# Fitting a nanobody to EthD

The site on EthD, an ethyl tert-butyl ether degradation protein from Helotiales, poses a mixed chemical problem. Greasy side chains on helices and strands lie beside charged groups and exposed backbone. A binder has to cover the nonpolar surface without crowding it or leaving buried polar atoms unpaired.

Target: MASQEIVVTLLYPATEKFDMNYYLTSHMATVEKQFTPTGLTKWQVVKAAPDTGYSTVCHLWFKSKEAADECFASAGNIMADIPNYTDVKPVTIGGQVVGGN

Starting nanobody: QVQLQESGGGLVQPGGSLRLSCAASGSISTFNLMGWYRQAPGKQREQVATISNDGSTNYADSVKGRFTISRDNAKNTVYLQMNSLKPEDTAVYYCNAWWVETAFSMEDSWGQGTQVTVSS

Predicted complex (target, then binder):
Amino acid sequence: MASQEIVVTLLYPATEKFDMNYYLTSHMATVEKQFTPTGLTKWQVVKAAPDTGYSTVCHLWFKSKEAADECFASAGNIMADIPNYTDVKPVTIGGQVVGGN
Amino acid sequence: QVQLQESGGGLVQPGGSLRLSCAASGSISTFNLMGWYRQAPGKQREQVATISNDGSTNYADSVKGRFTISRDNAKNTVYLQMNSLKPEDTAVYYCNAWWVETAFSMEDSWGQGTQVTVSS
Repeated sequence: MASQEIVVTLLYPATEKFDMNYYLTSHMATVEKQFTPTGLTKWQVVKAAPDTGYSTVCHLWFKSKEAADECFASAGNIMADIPNYTDVKPVTIGGQVVGGN
Repeated sequence: QVQLQESGGGLVQPGGSLRLSCAASGSISTFNLMGWYRQAPGKQREQVATISNDGSTNYADSVKGRFTISRDNAKNTVYLQMNSLKPEDTAVYYCNAWWVETAFSMEDSWGQGTQVTVSS
């Protein structure tokens, strides 16, 4: 069966207020627990290089667009947690995985 | 486009109460998160209270126990009940709606703001 895998990437604009330890140990734990049953397959967090305009980048892989849509439809509690680690809202982009290893 | 209209701001004495309203042009049950933010002169905008589409609420430590966020889906309106007001609460209060249109697109809308002034 052909893969319908997609990635959603969350880009946090540059800020002096980003608690990476909370993000990795608390926020992403909640994301993983809540989204994995519905189709999250992988996540990866990148500390962005200086002067890129961003502080943190999070990649979320989902088995399909439909799975991702379902996950995000119920993400109000996840979005409400953002002030616990940063003072900015992320910008999102995403699309279909069309290659890789 | 989603339009948000705040009302209920004004001048109040310390210890007083105000109730802010945020009327939305569409169904608020579709927004993942709605909330109230405030900006005092010379300061950055800060979150005051949020309410998610499942009814969960969050409050800034500075207002916990004094402010209550609630919603009325039938009226497409979110409220902020502000009790025991202090001069430090003086700010322009903004309503925000934040939602995921699709997994690839997060959207938000802001109201124009309503002034709250607590005179000492």

All structures and binding outcomes here are computed, and none has been tested by experiment. Residues are numbered sequentially along each chain, without an antibody numbering scheme. Every replacement is in the binder, and each variant is compared with the reference, the best design so far.

## The helical face and neighbouring strands

Q: Is replacing asparagine 32 with leucine, leucine 33 with lysine, asparagine 53 with tyrosine and tryptophan 98 with phenylalanine favourable for binding?

A: It is predicted to be strongly unfavourable. Leu32 cannot reproduce the hydrogen bonds from Asn32 to the backbone of target Phe72 and Ala73, and Tyr53 gives up another to Ala73. Lys33 leaves target Met79 and Ala80, while Phe98 retains only target Lys89. Both polar and nonpolar contacts suffer, so no single replacement can be blamed.

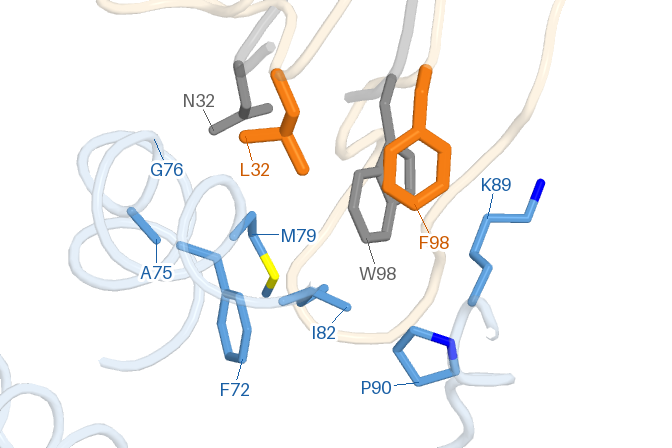
Asparagine 32 to leucine and tryptophan 98 to phenylalanine near target Phe72, Met79 and Lys89, with old side chains gray, new ones orange and target residues blue. Only one of the repeated predictions is pictured each time, with dashes for its possible hydrogen bonds; the text counts only contacts that most of the models share.

Q: After changing phenylalanine 104 to methionine and serine 105 to tyrosine in CDR3, does the binder attach better?

A: No, it is predicted to attach far less well. Met104 loses the ring's contacts with target Ile6, Val8 and Gly95, but gains a backbone hydrogen bond with Gly94. Tyr105, like serine, only grazes target Thr92. These mixed changes do not clearly explain so large a decline.

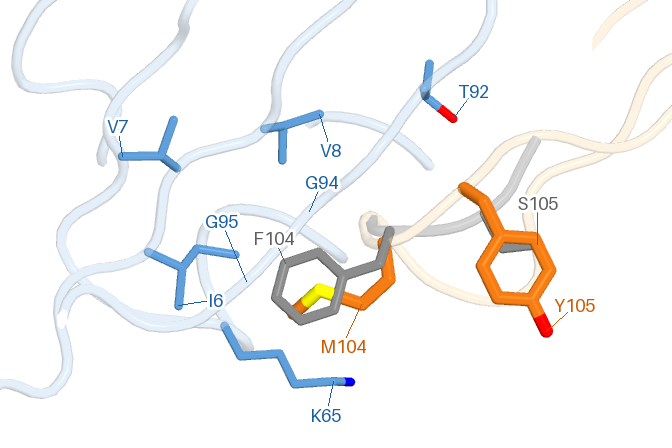
Phenylalanine 104 to methionine and serine 105 to tyrosine beside target Ile6, Val8, Thr92 and Gly94.

Q: True or false: valine 100 to arginine changes binding very little.

A: False; predicted binding deteriorates. Arg100 still lies against target Phe72 and Met79 and adds a hydrogen bond to Thr92. Placing a long, charged side chain in these greasy surroundings probably costs more than that bond repays.

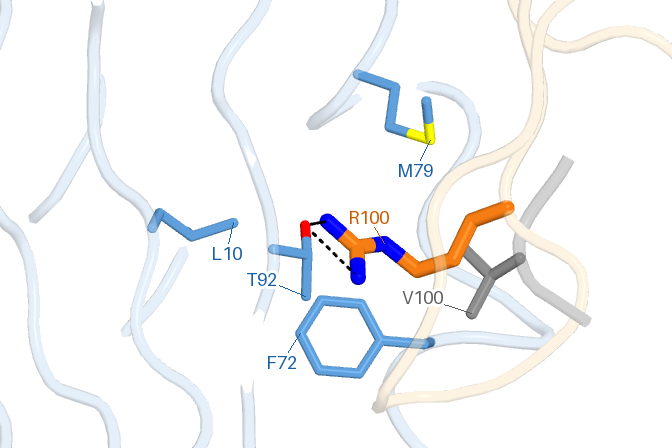
Valine 100 to arginine among target Leu10, Phe72, Met79 and Thr92.

Q: How should the asparagine 58 to aspartate variant rank?

A: Level with the reference in predicted binding. Either CDR2 side chain merely brushes target Ala80, so the new charge apparently has little to act on. Asn58 stays.

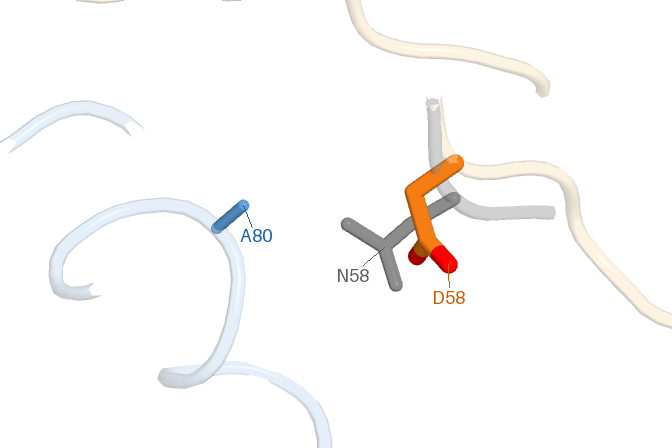
Asparagine 58 to aspartate near target Ala80.

Q: Is asparagine 32 to histidine, in CDR1, favourable or unfavourable?

A: Favourable, the model predicts, and this variant becomes the reference. His32 keeps the hydrogen bonds to the backbone of target Phe72 and Ala73 and the contact with Met79, while also covering Gly76. Its ring seems to suit this spot by combining polar nitrogens with a flat face. Binder Asn58 also gains contact with target Pro83 and a hydrogen bond to Asn84.

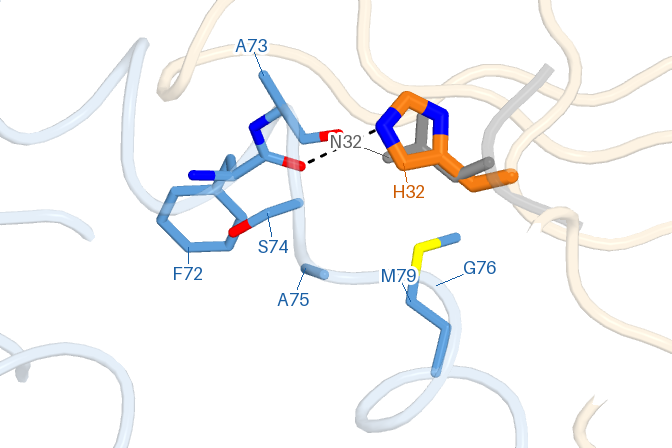
Asparagine 32 to histidine beside target Phe72, Ala73, Gly76 and Met79.

## CDR3 and the surrounding loops

Q: Does the binder attach better with serine 52 to leucine, asparagine 96 to serine, alanine 103 to arginine and methionine 106 to leucine?

A: No, predicted attachment is much poorer. The variant has no reliable modelled placement, so its contacts are unknown. In the reference, Ser52 sits against target Gly76, Ala103 against Ala68 and Phe72, and Met106 against Phe72, while Asn96 hydrogen-bonds to Lys89. Enlarging the small residues may cause crowding, though that is not isolated.

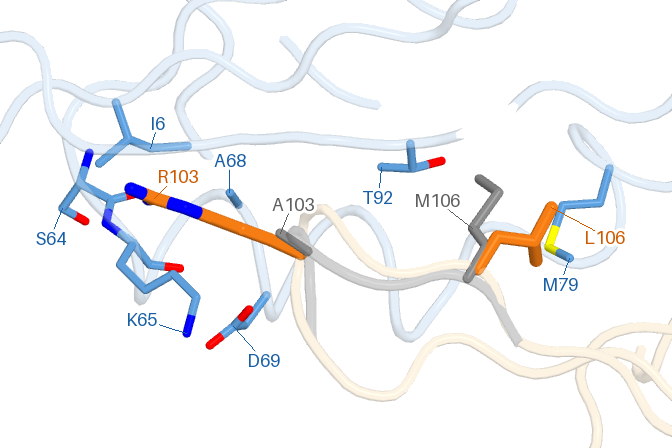
Alanine 103 to arginine and methionine 106 to leucine, laid onto the reference pose near target Ala68, Asp69 and Thr92.

Q: True or false: leucine 33 to isoleucine, asparagine 53 to phenylalanine, phenylalanine 104 to tyrosine and aspartate 108 to glutamine together change binding very little.

A: False; computed binding deteriorates sharply, and the binder's position becomes uncertain. Glutamine cannot form the salt bridge that Asp108 makes with target Lys89. That is a plausible cost, but the other replacements may contribute.

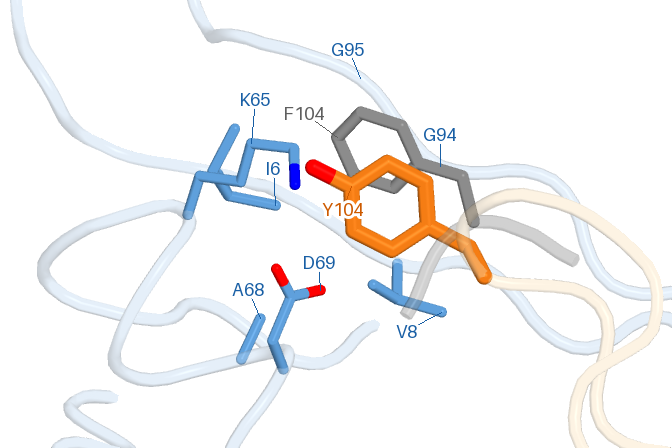
Phenylalanine 104 to tyrosine near target Ile6, Val8, Lys65 and Gly94.

Q: Where does a variant with serine 56 to arginine and alanine 103 to glutamate rank?

A: Far below the reference in the prediction, with no dependable bound arrangement. In the reference, Ser56 touches target Asn77, and the backbone of Ala103 hydrogen-bonds to target Asp69. Glutamate could crowd that spot and repel the aspartate, although its effect cannot be separated from that of Arg56.

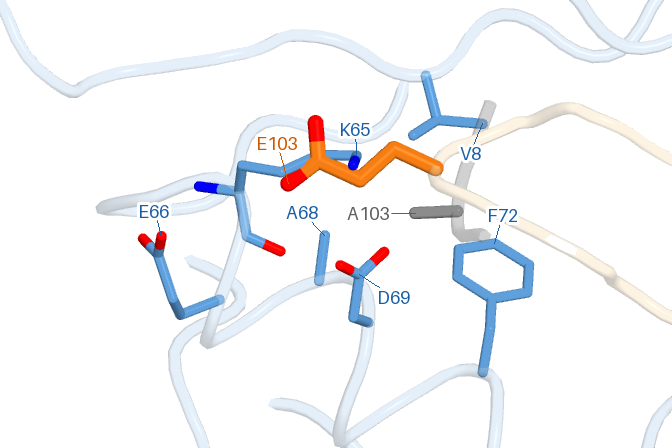
Alanine 103 to glutamate, laid onto the reference pose near target Ala68, Asp69 and Phe72.

Q: Is changing both phenylalanine 104 and aspartate 108 to asparagine favourable?

A: It is expected to be very unfavourable, and the model cannot settle on a complex. A polar amide replaces the ring beside target Ile6 and Val8, and target Lys89 again loses its charged partner. The shared loss of Asp108 suggests that the salt bridge matters, without proving it.

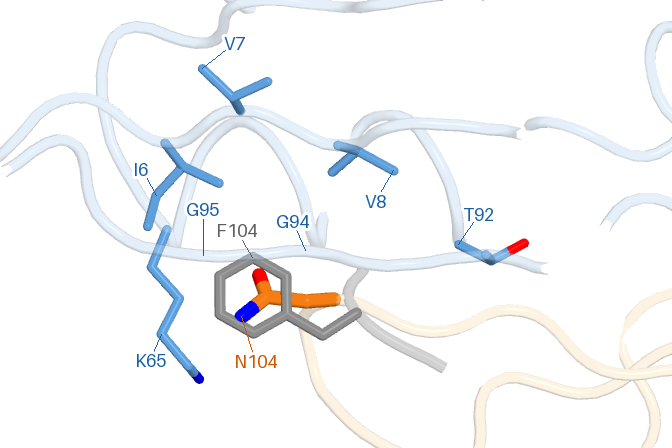
Phenylalanine 104 to asparagine near target Ile6, Val8 and Gly94.

Q: Is attachment better after serine 52 to lysine, serine 56 to arginine, phenylalanine 104 to arginine and serine 105 to leucine?

A: No, it is predicted to be far weaker, again without a trustworthy pose. Long cations replace residues that meet target Gly76, Asn77 and Lys65. Crowding or charge repulsion could be responsible.

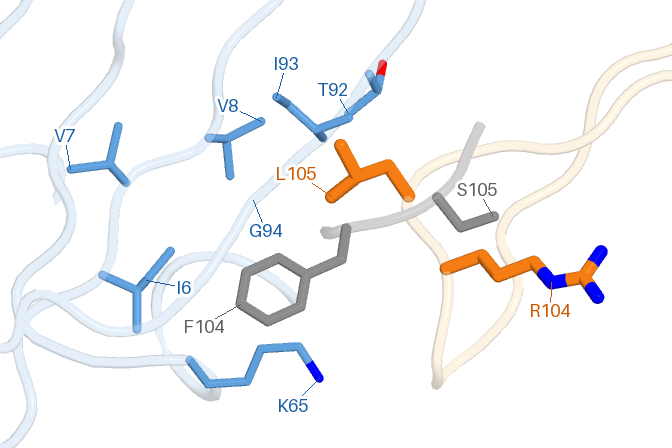
Phenylalanine 104 to arginine and serine 105 to leucine, laid onto the reference pose near target Val8, Lys65 and Thr92.

## Around target Gly76 and Met79

Q: True or false: histidine 32 to tyrosine, leucine 33 to valine, serine 56 to threonine and phenylalanine 104 to tyrosine leave binding nearly unchanged.

A: False; modelled binding falls steeply. Tyr32 touches more of the target helix but loses the hydrogen bond to Ala73. Val33 keeps leucine's partners, Thr56 leaves target Asn77, and Tyr104 leaves target Ile6 and Val8. Binder Ser52 also parts from target Gly76, suggesting that the larger rings disturb the fit.

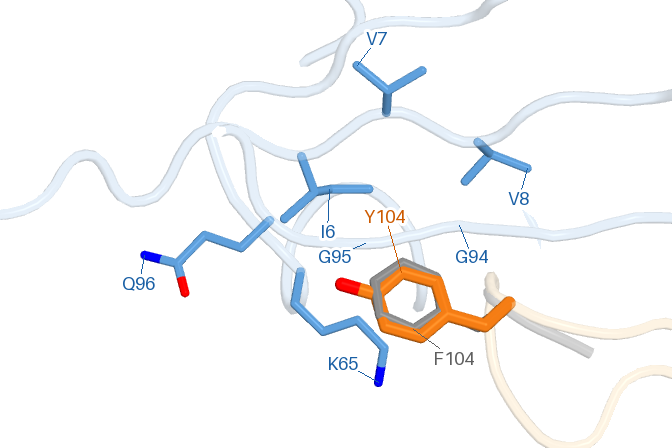
Phenylalanine 104 to tyrosine near target Ile6, Val8, Lys65 and Gly95.

Q: How does a variant with serine 56 to isoleucine and tryptophan 98 to phenylalanine rank?

A: Above the reference in predicted binding, so both replacements carry forward. Ile56 adds target Ala80 to its contact with Asn77. Phe98 loses target Ile82 but keeps Met79, Lys89 and Pro90, and binder Tyr37 gains a hydrogen bond to Lys89. Extra nonpolar cover and a smaller ring may both help; their shares are unknown.

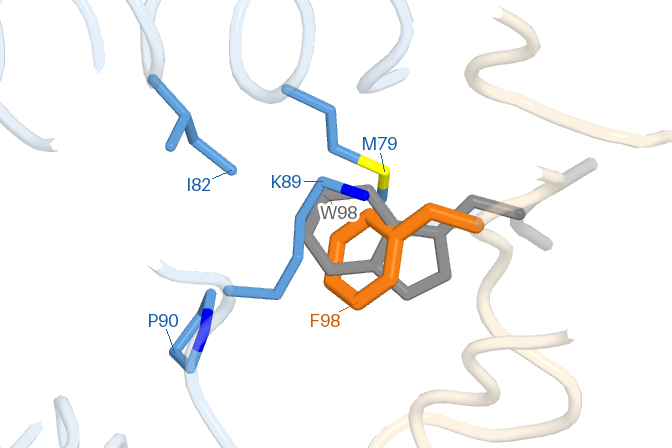
Tryptophan 98 to phenylalanine among target Met79, Ile82, Lys89 and Pro90.

Q: Is leucine 33 to valine favourable or unfavourable on its own?

A: Neither; it looks neutral in the model, and Leu33 stays. Valine still reaches target Met79 and Ala80, so a shorter hydrophobic side chain appears sufficient.

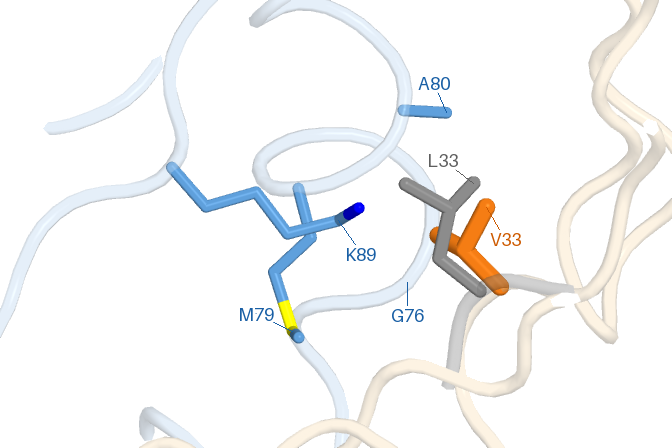
Leucine 33 to valine beside target Met79 and Ala80.

Q: Does serine 52 to alanine make the binder attach better?

A: No, it is predicted to attach far less well. Ala52 meets target Ala80 instead of Gly76. Binder His32 loses its hydrogen bond to target Ala73, and Leu33 moves from target Ala80 to Pro83. The serine hydroxyl may help hold the loops in register, though it shows no hydrogen bond to the target.

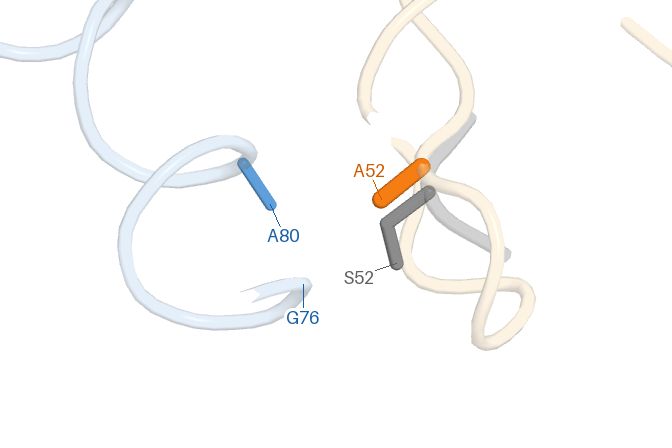
Serine 52 to alanine near target Gly76 and Ala80.

Q: True or false: histidine 32 to asparagine, leucine 33 to valine, phenylalanine 98 to tryptophan and threonine 102 to asparagine have little combined effect.

A: False; predicted binding deteriorates. Asn32 loses target Gly76 and the bond to Ala73. Val33 keeps its partners and Asn102 touches target Lys65. Trp98 regains target Ile82, but binder Tyr37 loses its bond to Lys89. Removing histidine is a likely contributor, given its earlier solo result.

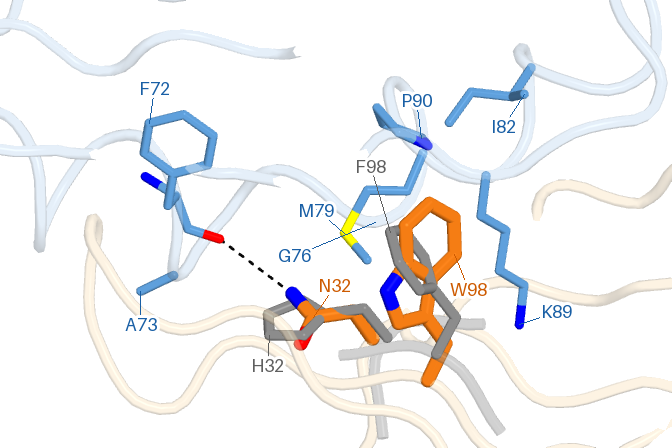
Histidine 32 to asparagine and phenylalanine 98 to tryptophan near target Phe72, Met79 and Lys89.

## CDR3 along the strands

Q: How should leucine 33 to valine, valine 100 to alanine, serine 105 to arginine and methionine 106 to leucine rank together?

A: Above the reference, by prediction, and all four are kept. Val33 holds target Met79 and Ala80, Ala100 retains only target Phe72, and Arg105 scarcely reaches Thr92. Leu106 exchanges target Leu10 and Phe72 for Pro90 while keeping Thr92. Binder His32 settles against target Ala73, although Tyr37 loses its bond to Lys89. Smaller side chains may allow closer seating, but the contacts give no clear explanation.

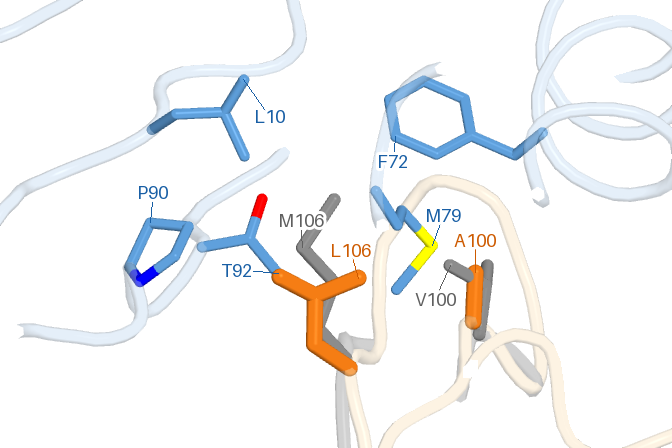
Methionine 106 to leucine and valine 100 to alanine near target Phe72, Pro90 and Thr92.

Q: Is phenylalanine 104 to alanine favourable or unfavourable?

A: Neither; it is predicted to be about neutral, and Phe104 stays. Ala104 gives up target Ile6, Val8, Lys65, Gly94 and Gly95, while its backbone hydrogen-bonds to Thr92. That bond may compensate, or the ring may contribute less than its contacts suggest. The earlier declines involving this position therefore cannot simply be assigned to losing phenylalanine.

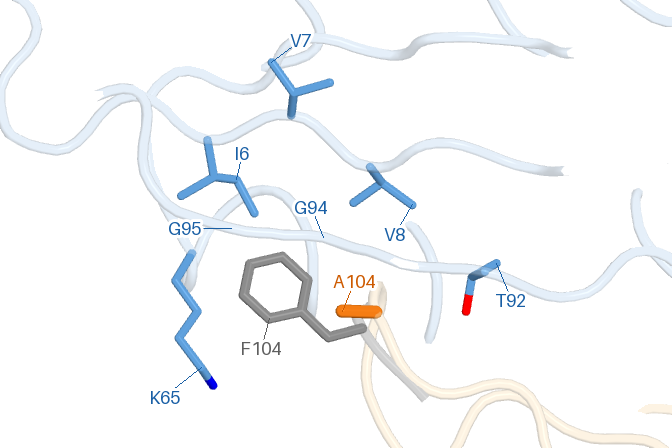
Phenylalanine 104 to alanine near target Ile6, Val8, Thr92 and Gly94.

## What the target wants

The best design carries His32, Val33, Ile56, Phe98, Ala100, Arg105 and Leu106. It is predicted to bind far better than the start, with a confidently modelled interface.

Final nanobody: QVQLQESGGGLVQPGGSLRLSCAASGSISTFHVMGWYRQAPGKQREQVATISNDGITNYADSVKGRFTISRDNAKNTVYLQMNSLKPEDTAVYYCNAFWAETAFRLEDSWGQGTQVTVSS

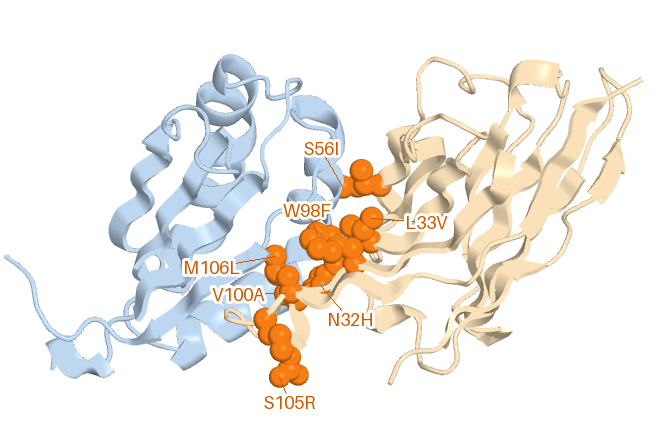
The final complex, with the target pale blue, the binder pale orange and side chains that differ from the start as orange spheres.

Along the target helix, the predictions favour histidine at binder position 32, bonding to the backbone of Phe72 and Ala73, and serine at 52, against Gly76. These have the clearest support from single replacements.

Around target Met79 and Ala80, they favour moderate hydrophobes: valine or leucine at binder position 33 and, on evidence from a combined change, isoleucine at 56 and phenylalanine at 98. In CDR3, the preferred design has alanines at 100 and 103 against target Phe72, leucine at 106 against Pro90, and Asn96 and Asp108 pairing with Lys89. Position 104 accepts phenylalanine or alanine.

The predictions argue against arginine at 100 and alanine at 52. Less certainly, they discourage bulky or charged residues at 52 and 103, and removing the charge at 108.